The target was a PRC-barrel domain containing protein: MTQNVTEDDEGKPIKHGNDKVGRVIDVEHGTAYVDPDPGITETVMSKLGWADRDEDTYPLQEASIETITDDEIRLSE

The starting antibody Fv, numbered sequentially along each chain, was: VH: EVQLVESGGGLVKPGGSLRLSCAASGFTFSDYFMHWVRQAPGKGLEWVSSISSYGRLIYYADSVKGRFTISRDNSGNSLFLQMNSLRVEDTAVYYCARLYIDRRNGVTYRIIDNWGQGTLVTVSS VL: QSVLTQTPSASGTPGQRVTISCSGSRSNIGETPVYWFQQFPGAAPQLLIYRNDERASGVPARFSGSKSDTSASLAISGLRSEDEAHYYCAAKQQGSDRWVFGGGTKVTVL

Every structure and binding outcome here was predicted, and none was measured.

When heavy-chain Ser52Arg and Tyr59Asp were introduced with light-chain Gln94Ile, the predicted complex was weaker than that of the starting design, which remained the template. Ser52 had hydrogen-bonded to target Glu10, Tyr59 had grazed target Arg23, and Gln94 had rested on target Pro38. The mutant could not be placed reliably. Arginine may have been too large for the serine's site, but no change could be blamed individually.

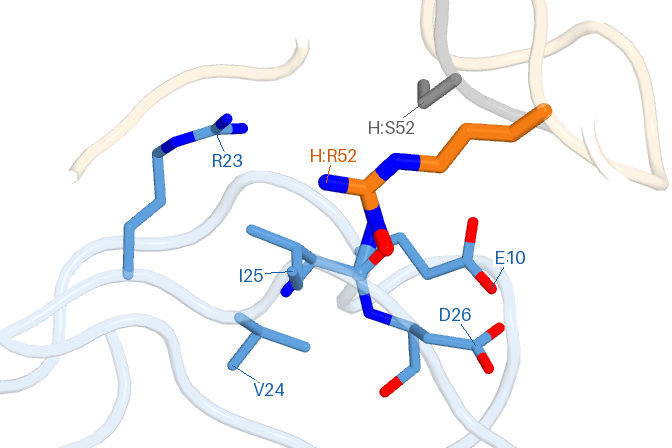
Heavy-chain Ser52Arg is shown with the old side chain in gray, the new one in orange, and target Glu10, Arg23, Val24, Ile25 and Asp26 in blue. Only one of the repeated predictions is pictured each time, with dashes for its possible hydrogen bonds; the description keeps to bonds found in a majority of the models.

Against the target, the heavy-chain Gly55Arg mutant was predicted to perform worse than the template. This CDR-H2 glycine had only brushed target Glu10, and the arginine mutant had no dependable binding geometry. A nearby acid was apparently not enough to make a long, positive side chain welcome.

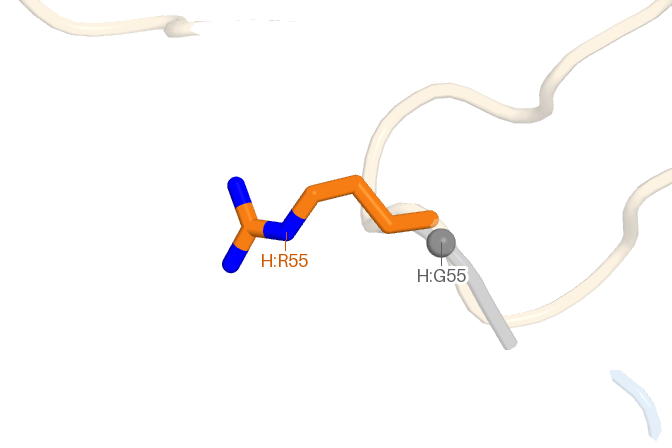
Heavy-chain Gly55Arg is shown with no target residue close enough to draw.

Heavy-chain Thr108Ala was predicted to benefit binding, and this mutant became the template. The CDR-H3 threonine had made only glancing contacts, whereas alanine packed against target Tyr33 and formed a backbone-to-backbone hydrogen bond with target Thr57. Heavy-chain Tyr109 gained a hydrogen bond to target Glu55 and light-chain Lys92 a salt bridge to target Asp56, although CDR-H2 lost some contact with target Glu10. Removing the branched side chain probably let the backbones approach more closely.

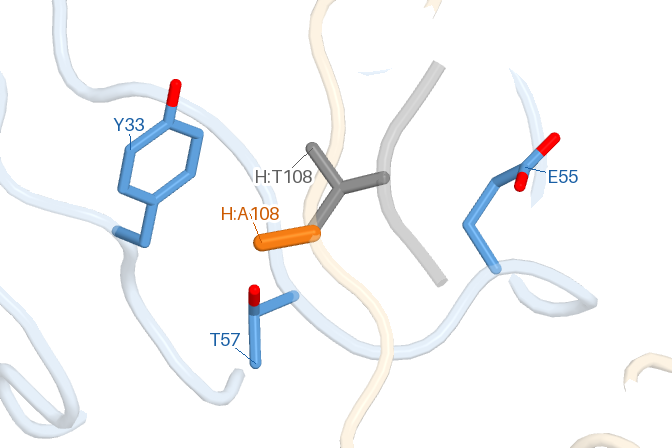
Heavy-chain Thr108Ala is shown with target Tyr33, Glu55 and Thr57.

For light-chain Glu31Tyr, the computed consequence was poorer binding. The CDR-L1 glutamate had lain at the fringe of target Arg53, Asp54 and Glu55. Tyrosine hydrogen-bonded to the backbone of target Pro36, but the salt bridge from light-chain Lys92 to target Asp56 disappeared, a loss that may have outweighed the gain.

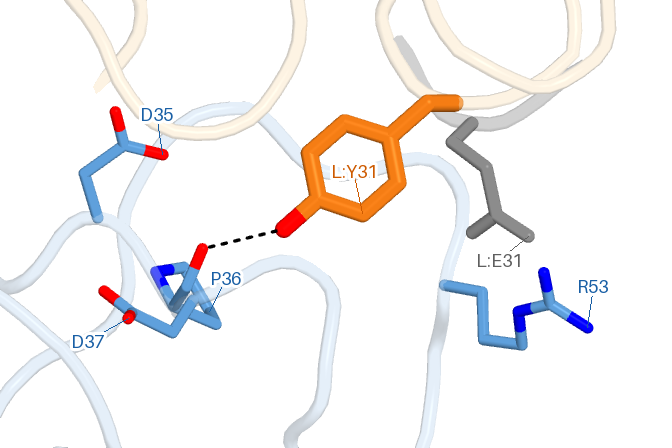
Light-chain Glu31Tyr is shown with target Asp35, Pro36, Asp37 and Arg53.

With heavy-chain Val107Gly, the modelled interaction was essentially undisturbed, and the template was kept. Valine had packed against target Glu55, which glycine scarcely reached. Heavy-chain Tyr109 lost its hydrogen bond to that glutamate and light-chain Lys67 its salt bridge to target Asp54. New contacts from heavy-chain Tyr54 and Arg56 to target Glu10 perhaps compensated.

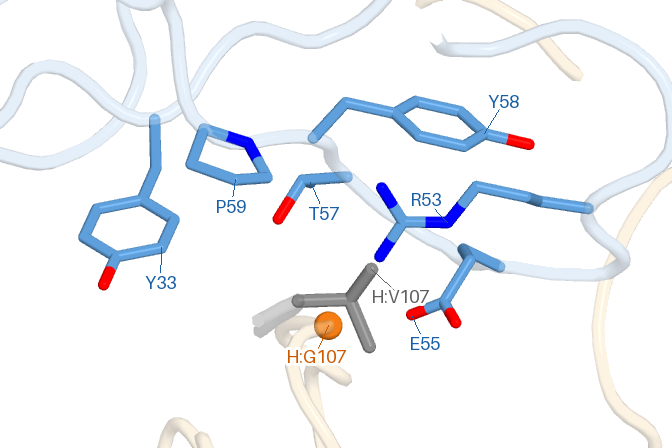
Heavy-chain Val107Gly is shown with target Tyr33, Arg53, Glu55, Thr57, Tyr58 and Pro59.

When heavy-chain Arg103Lys was introduced, the predicted complex was about as tight as before, and the template stood. Both side chains formed salt bridges with target Asp26 and Glu28, and lysine also leaned on target Tyr33. Positive charge seemed to matter more here than the group that carried it.

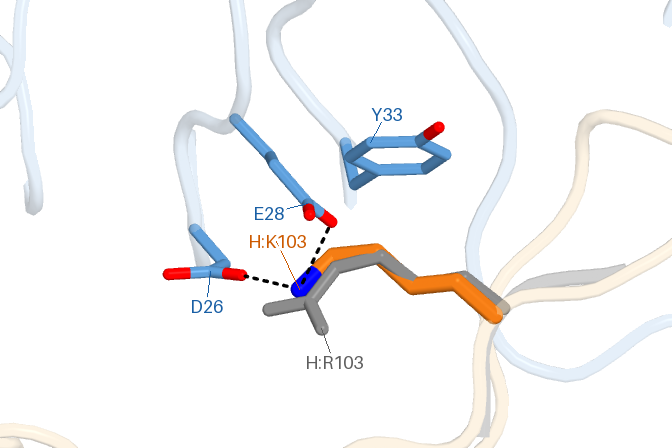
Heavy-chain Arg103Lys is shown with target Asp26, Glu28 and Tyr33.

The heavy-chain Arg56Lys mutant was predicted to perform on par with the template and was not adopted. Lysine preserved the packing against target Glu10 but exchanged a salt bridge with target Asp8 for a hydrogen bond to the backbone of target Glu7. Elsewhere, heavy-chain Ser52 lost its bond to target Glu10, while light-chain Glu31 paired with target Arg53. These exchanges apparently cancelled.

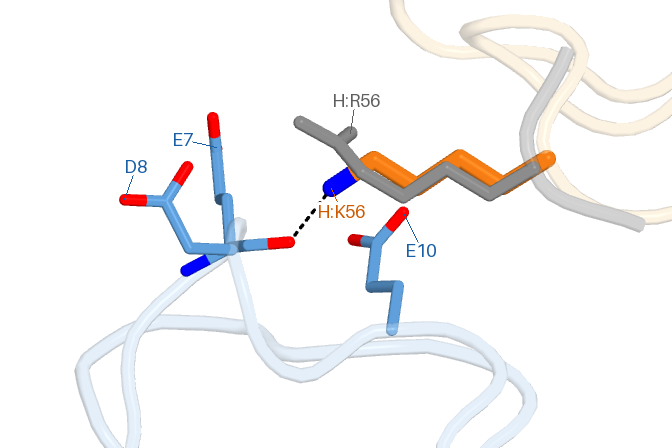
Heavy-chain Arg56Lys is shown with target Glu7, Asp8 and Glu10.

Heavy-chain Ser52Arg and Gly106Asp, combined with light-chain Arg51Gly, were predicted to be severely detrimental. In the template, Ser52 had hydrogen-bonded to target Glu10, Gly106 had skimmed target Tyr33 and Pro59, and Arg51 had just reached target Glu55. No trustworthy complex emerged. Ser52Arg had now appeared in two unfavorable mutants, though never alone, and adding an acid while removing a base could also have hurt against so acidic a surface.

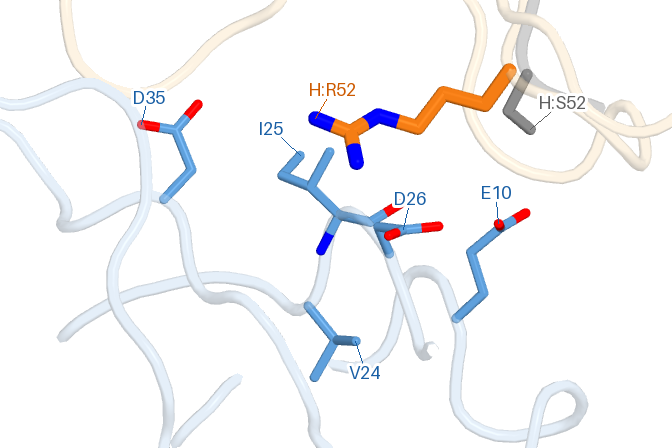
Heavy-chain Ser52Arg is shown with the mutant laid onto the earlier design's pose, beside target Glu10, Val24, Ile25, Asp26 and Asp35.

For heavy-chain Arg56Lys together with light-chain Thr32Asn and Lys92Leu, the computed consequence was far worse binding. The mutant's position on the target was uncertain. Arg56Lys had been tolerated alone and Thr32 had made no stable contact, so suspicion fell on Lys92Leu, which removed the charge paired with target Asp56. Its effect was not isolated, however.

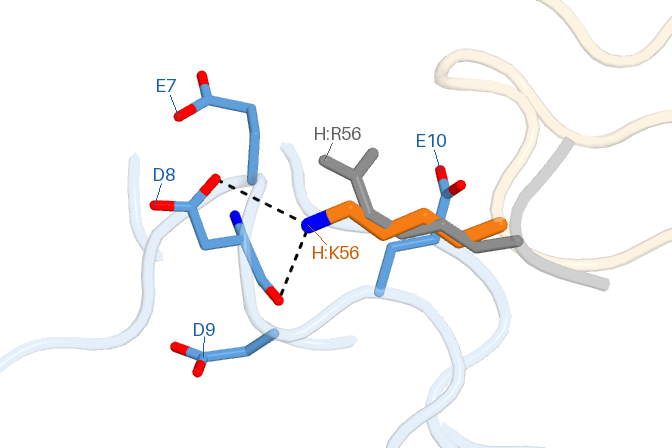
Heavy-chain Arg56Lys is shown with target Glu7, Asp8, Asp9 and Glu10.

Owing to heavy-chain Ser53Lys, the modelled interaction was reinforced, and the change entered the template. Serine had made no lasting contact, whereas lysine reached from CDR-H2 to form a salt bridge with target Asp26. Its length and charge probably let it engage an acid already held by heavy-chain Arg103 without disturbing other contacts.

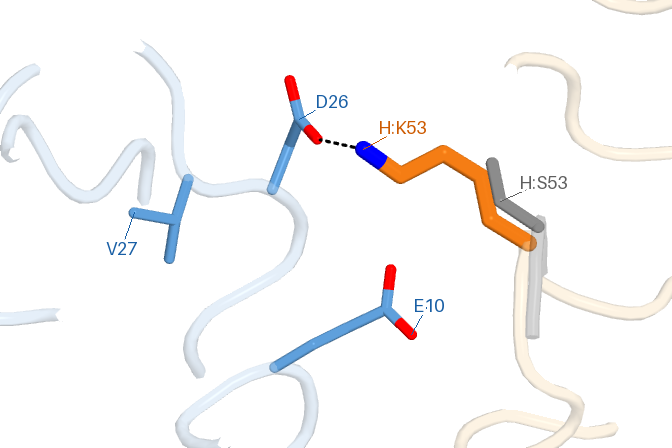
Heavy-chain Ser53Lys is shown with target Glu10, Asp26 and Val27.

When light-chain Gly95Pro was introduced, the predicted complex was weaker. The CDR-L3 glycine had sat loosely beside target Asp35, Pro36 and Pro38. Proline packed against the last of these, but heavy-chain Tyr54 lost a hydrogen bond to target Glu7. Proline also restricts the backbone and lacks an amide hydrogen, either of which might have suited this loop poorly.

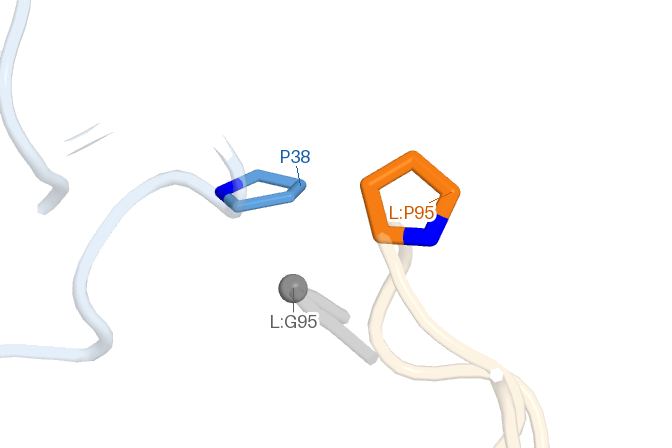
Light-chain Gly95Pro is shown beside target Pro38, with the old binder laid onto the new pose.

The mutant combining heavy-chain Phe33Trp, Arg103Lys and Val107Gly was predicted to outperform the template, and all three changes were carried forward. Tryptophan kept phenylalanine's packing against target Ile25 and added a hydrogen bond to its backbone, something an indole can donate and a phenyl ring cannot. Lys103 retained the salt bridges to target Asp26 and Glu28, while Gly107 gave up packing against target Glu55, and CDR-H2 again gained contact with target Glu10. Since the latter two changes had been neutral singly, tryptophan was the likeliest contributor, although a joint effect remained possible.

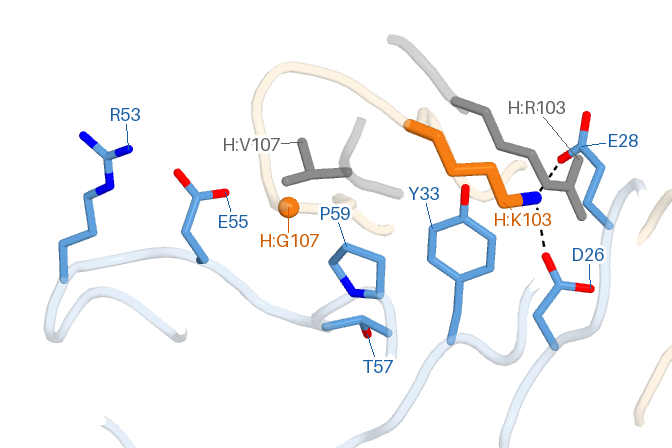
Heavy-chain Arg103Lys and Val107Gly are shown with target Asp26, Glu28, Tyr33, Arg53, Glu55, Thr57 and Pro59.

Heavy-chain Tyr109Phe was predicted to be neutral for binding and was not retained. Removing the hydroxyl abolished the hydrogen bond to target Glu55 and left the ring in only faint contact with target Glu55 and Asp56. That bond therefore seemed to contribute little.

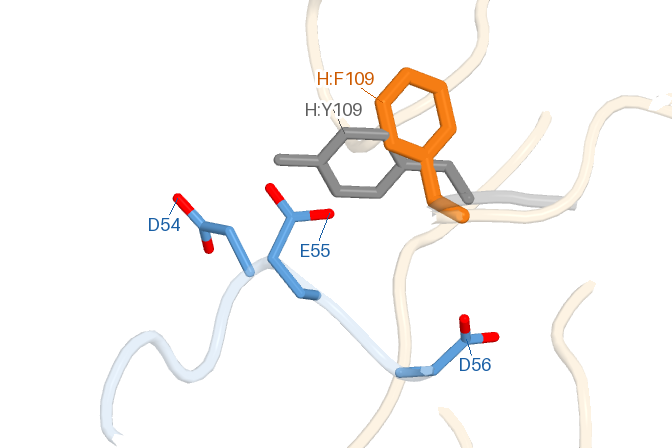
Heavy-chain Tyr109Phe is shown with target Asp54, Glu55 and Asp56.

For light-chain Arg51Lys, computed binding held, and the template was unchanged. The CDR-L2 arginine had formed a salt bridge with target Glu55, whereas lysine merely grazed target Asp54. Heavy-chain Tyr109 also lost its bond to target Glu55, again suggesting that these polar contacts were dispensable.

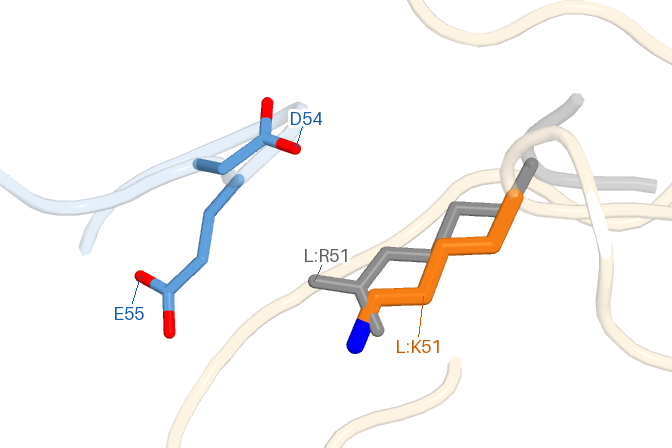
Light-chain Arg51Lys is shown with target Asp54 and Glu55.

Owing to heavy-chain Gly55Ser and Tyr109Val together with light-chain Gln94Arg, the modelled interaction was strengthened, and this mutant became the template. Ser55 made no persistent contact, where glycine had brushed target Glu10. Val109 packed against target Asp56 instead of Glu55, and Arg94 extended glutamine's contact with target Pro38 to include Pro36. Heavy-chain Lys53 also gained a salt bridge to target Glu7, and heavy-chain Arg110 settled against target Ile25 and Asp35. Broader packing may have helped, but the credit could not be divided among the changes.

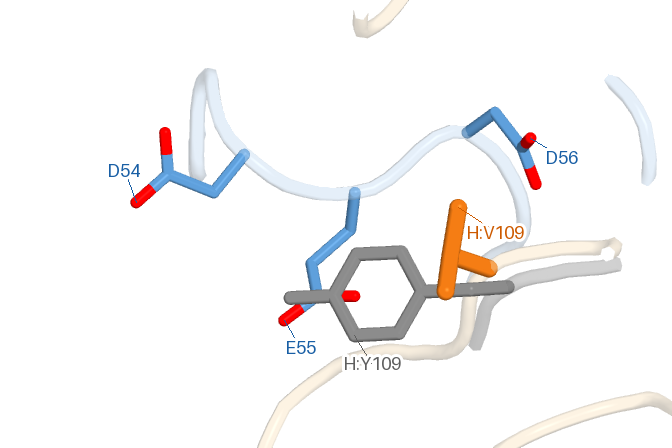
Heavy-chain Tyr109Val is shown with target Asp54, Glu55 and Asp56.

When light-chain Asp97Gln was introduced, the predicted complex weakened. Aspartate had made no regular contact, and glutamine hydrogen-bonded to target Asp35. However, the backbone of light-chain Gly95 lost its bond to that same acid, and heavy-chain Val109 and light-chain Lys92 ceased to pack against target Asp56. The new bond seemed to come at the expense of a better arrangement.

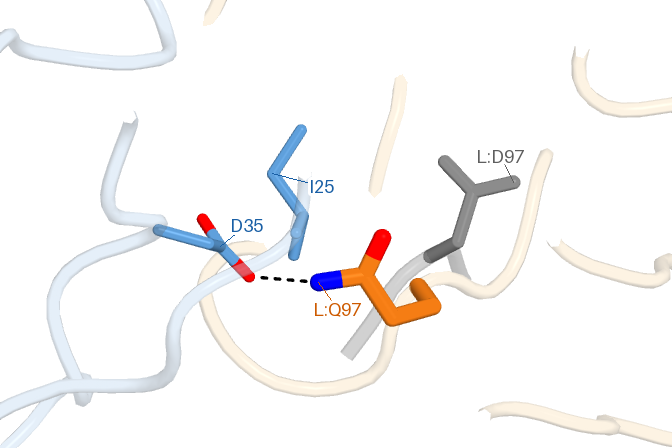
Light-chain Asp97Gln is shown with target Ile25 and Asp35.

Against the target, the heavy-chain Lys103Leu mutant was predicted to fare worse than the template. Leucine preserved packing against target Glu28 and Tyr33 but could not form the salt bridges to target Asp26 and Glu28. New pairings elsewhere, including heavy-chain Lys53 with target Glu28, apparently did not make up the loss. Together with the equivalence of arginine and lysine, this pointed to a need for positive charge.

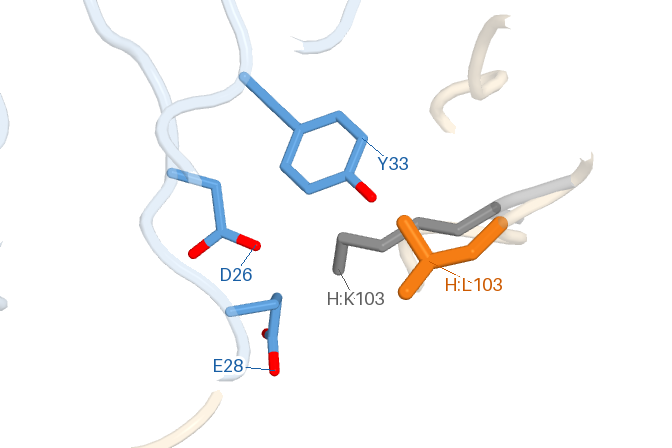
Heavy-chain Lys103Leu is shown with target Asp26, Glu28 and Tyr33.

Light-chain Ile29Val was predicted to be neutral and was not adopted. Neither residue made sustained contact with the target, so trimming this CDR-L1 side chain presumably mattered little to the interface.

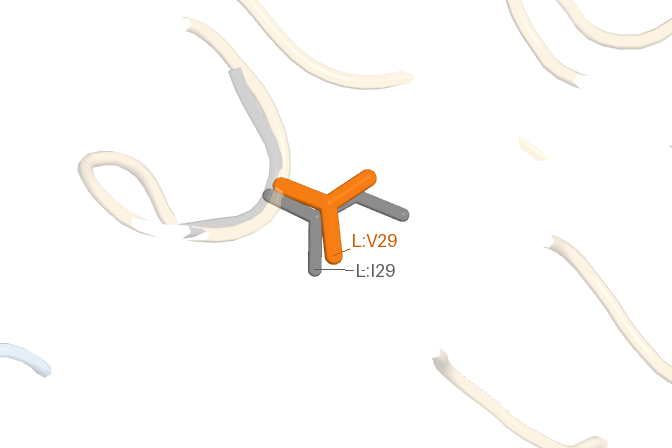
Light-chain Ile29Val is shown with no target residue close enough to draw.

The best design overall carried heavy-chain Phe33Trp, Ser53Lys, Gly55Ser, Arg103Lys, Val107Gly, Thr108Ala and Tyr109Val, with light-chain Gln94Arg. Its interface was modelled with confidence, and it was predicted to bind far better than the starting design.

Its sequence was: VH: EVQLVESGGGLVKPGGSLRLSCAASGFTFSDYWMHWVRQAPGKGLEWVSSISKYSRLIYYADSVKGRFTISRDNSGNSLFLQMNSLRVEDTAVYYCARLYIDKRNGGAVRIIDNWGQGTLVTVSS VL: QSVLTQTPSASGTPGQRVTISCSGSRSNIGETPVYWFQQFPGAAPQLLIYRNDERASGVPARFSGSKSDTSASLAISGLRSEDEAHYYCAAKQRGSDRWVFGGGTKVTVL

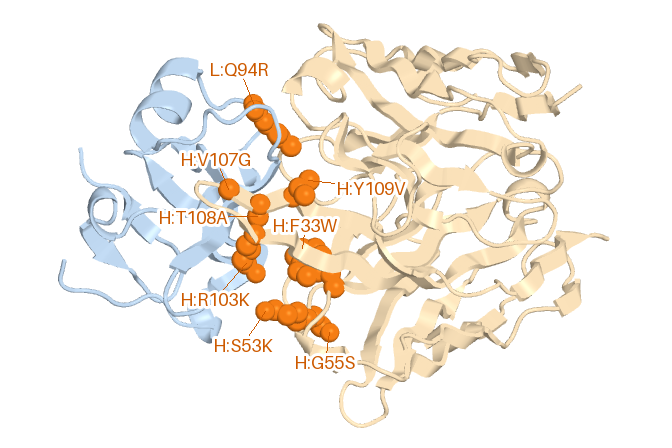
The whole final complex is shown with the target in pale blue, the binder in pale orange, and side chains that differ from the start as orange spheres.

The predictions favored positive side chains placed within reach of particular target acids: heavy-chain Lys53 at Glu7 and Asp26, heavy-chain lysine or arginine 103 at Asp26 and Glu28, and light-chain Lys92 at Asp56. Heavy-chain Arg110, never varied, bridged target Asp35 and Asp56. Around target Ile25, the favored design combined hydrophobic packing from heavy-chain Leu57 with an aromatic hydrogen-bond donor, heavy-chain Trp33. A small residue at heavy-chain 108 suited backbone pairing with target Asp56 and Thr57, while light-chain Arg94, Gly95 and Ser96 lay along target Asp35, Pro36 and Pro38.

The predictions disfavored an uncharged leucine at heavy-chain 103, arginine at heavy-chain 55, and light-chain Tyr31, Pro95 and Gln97. Each of those light-chain residues made a new contact while established ones were lost, so an added contact was no guarantee of improvement. Arginine at heavy-chain 52 and leucine at light-chain 92 also looked best avoided, although that evidence came only from combined changes.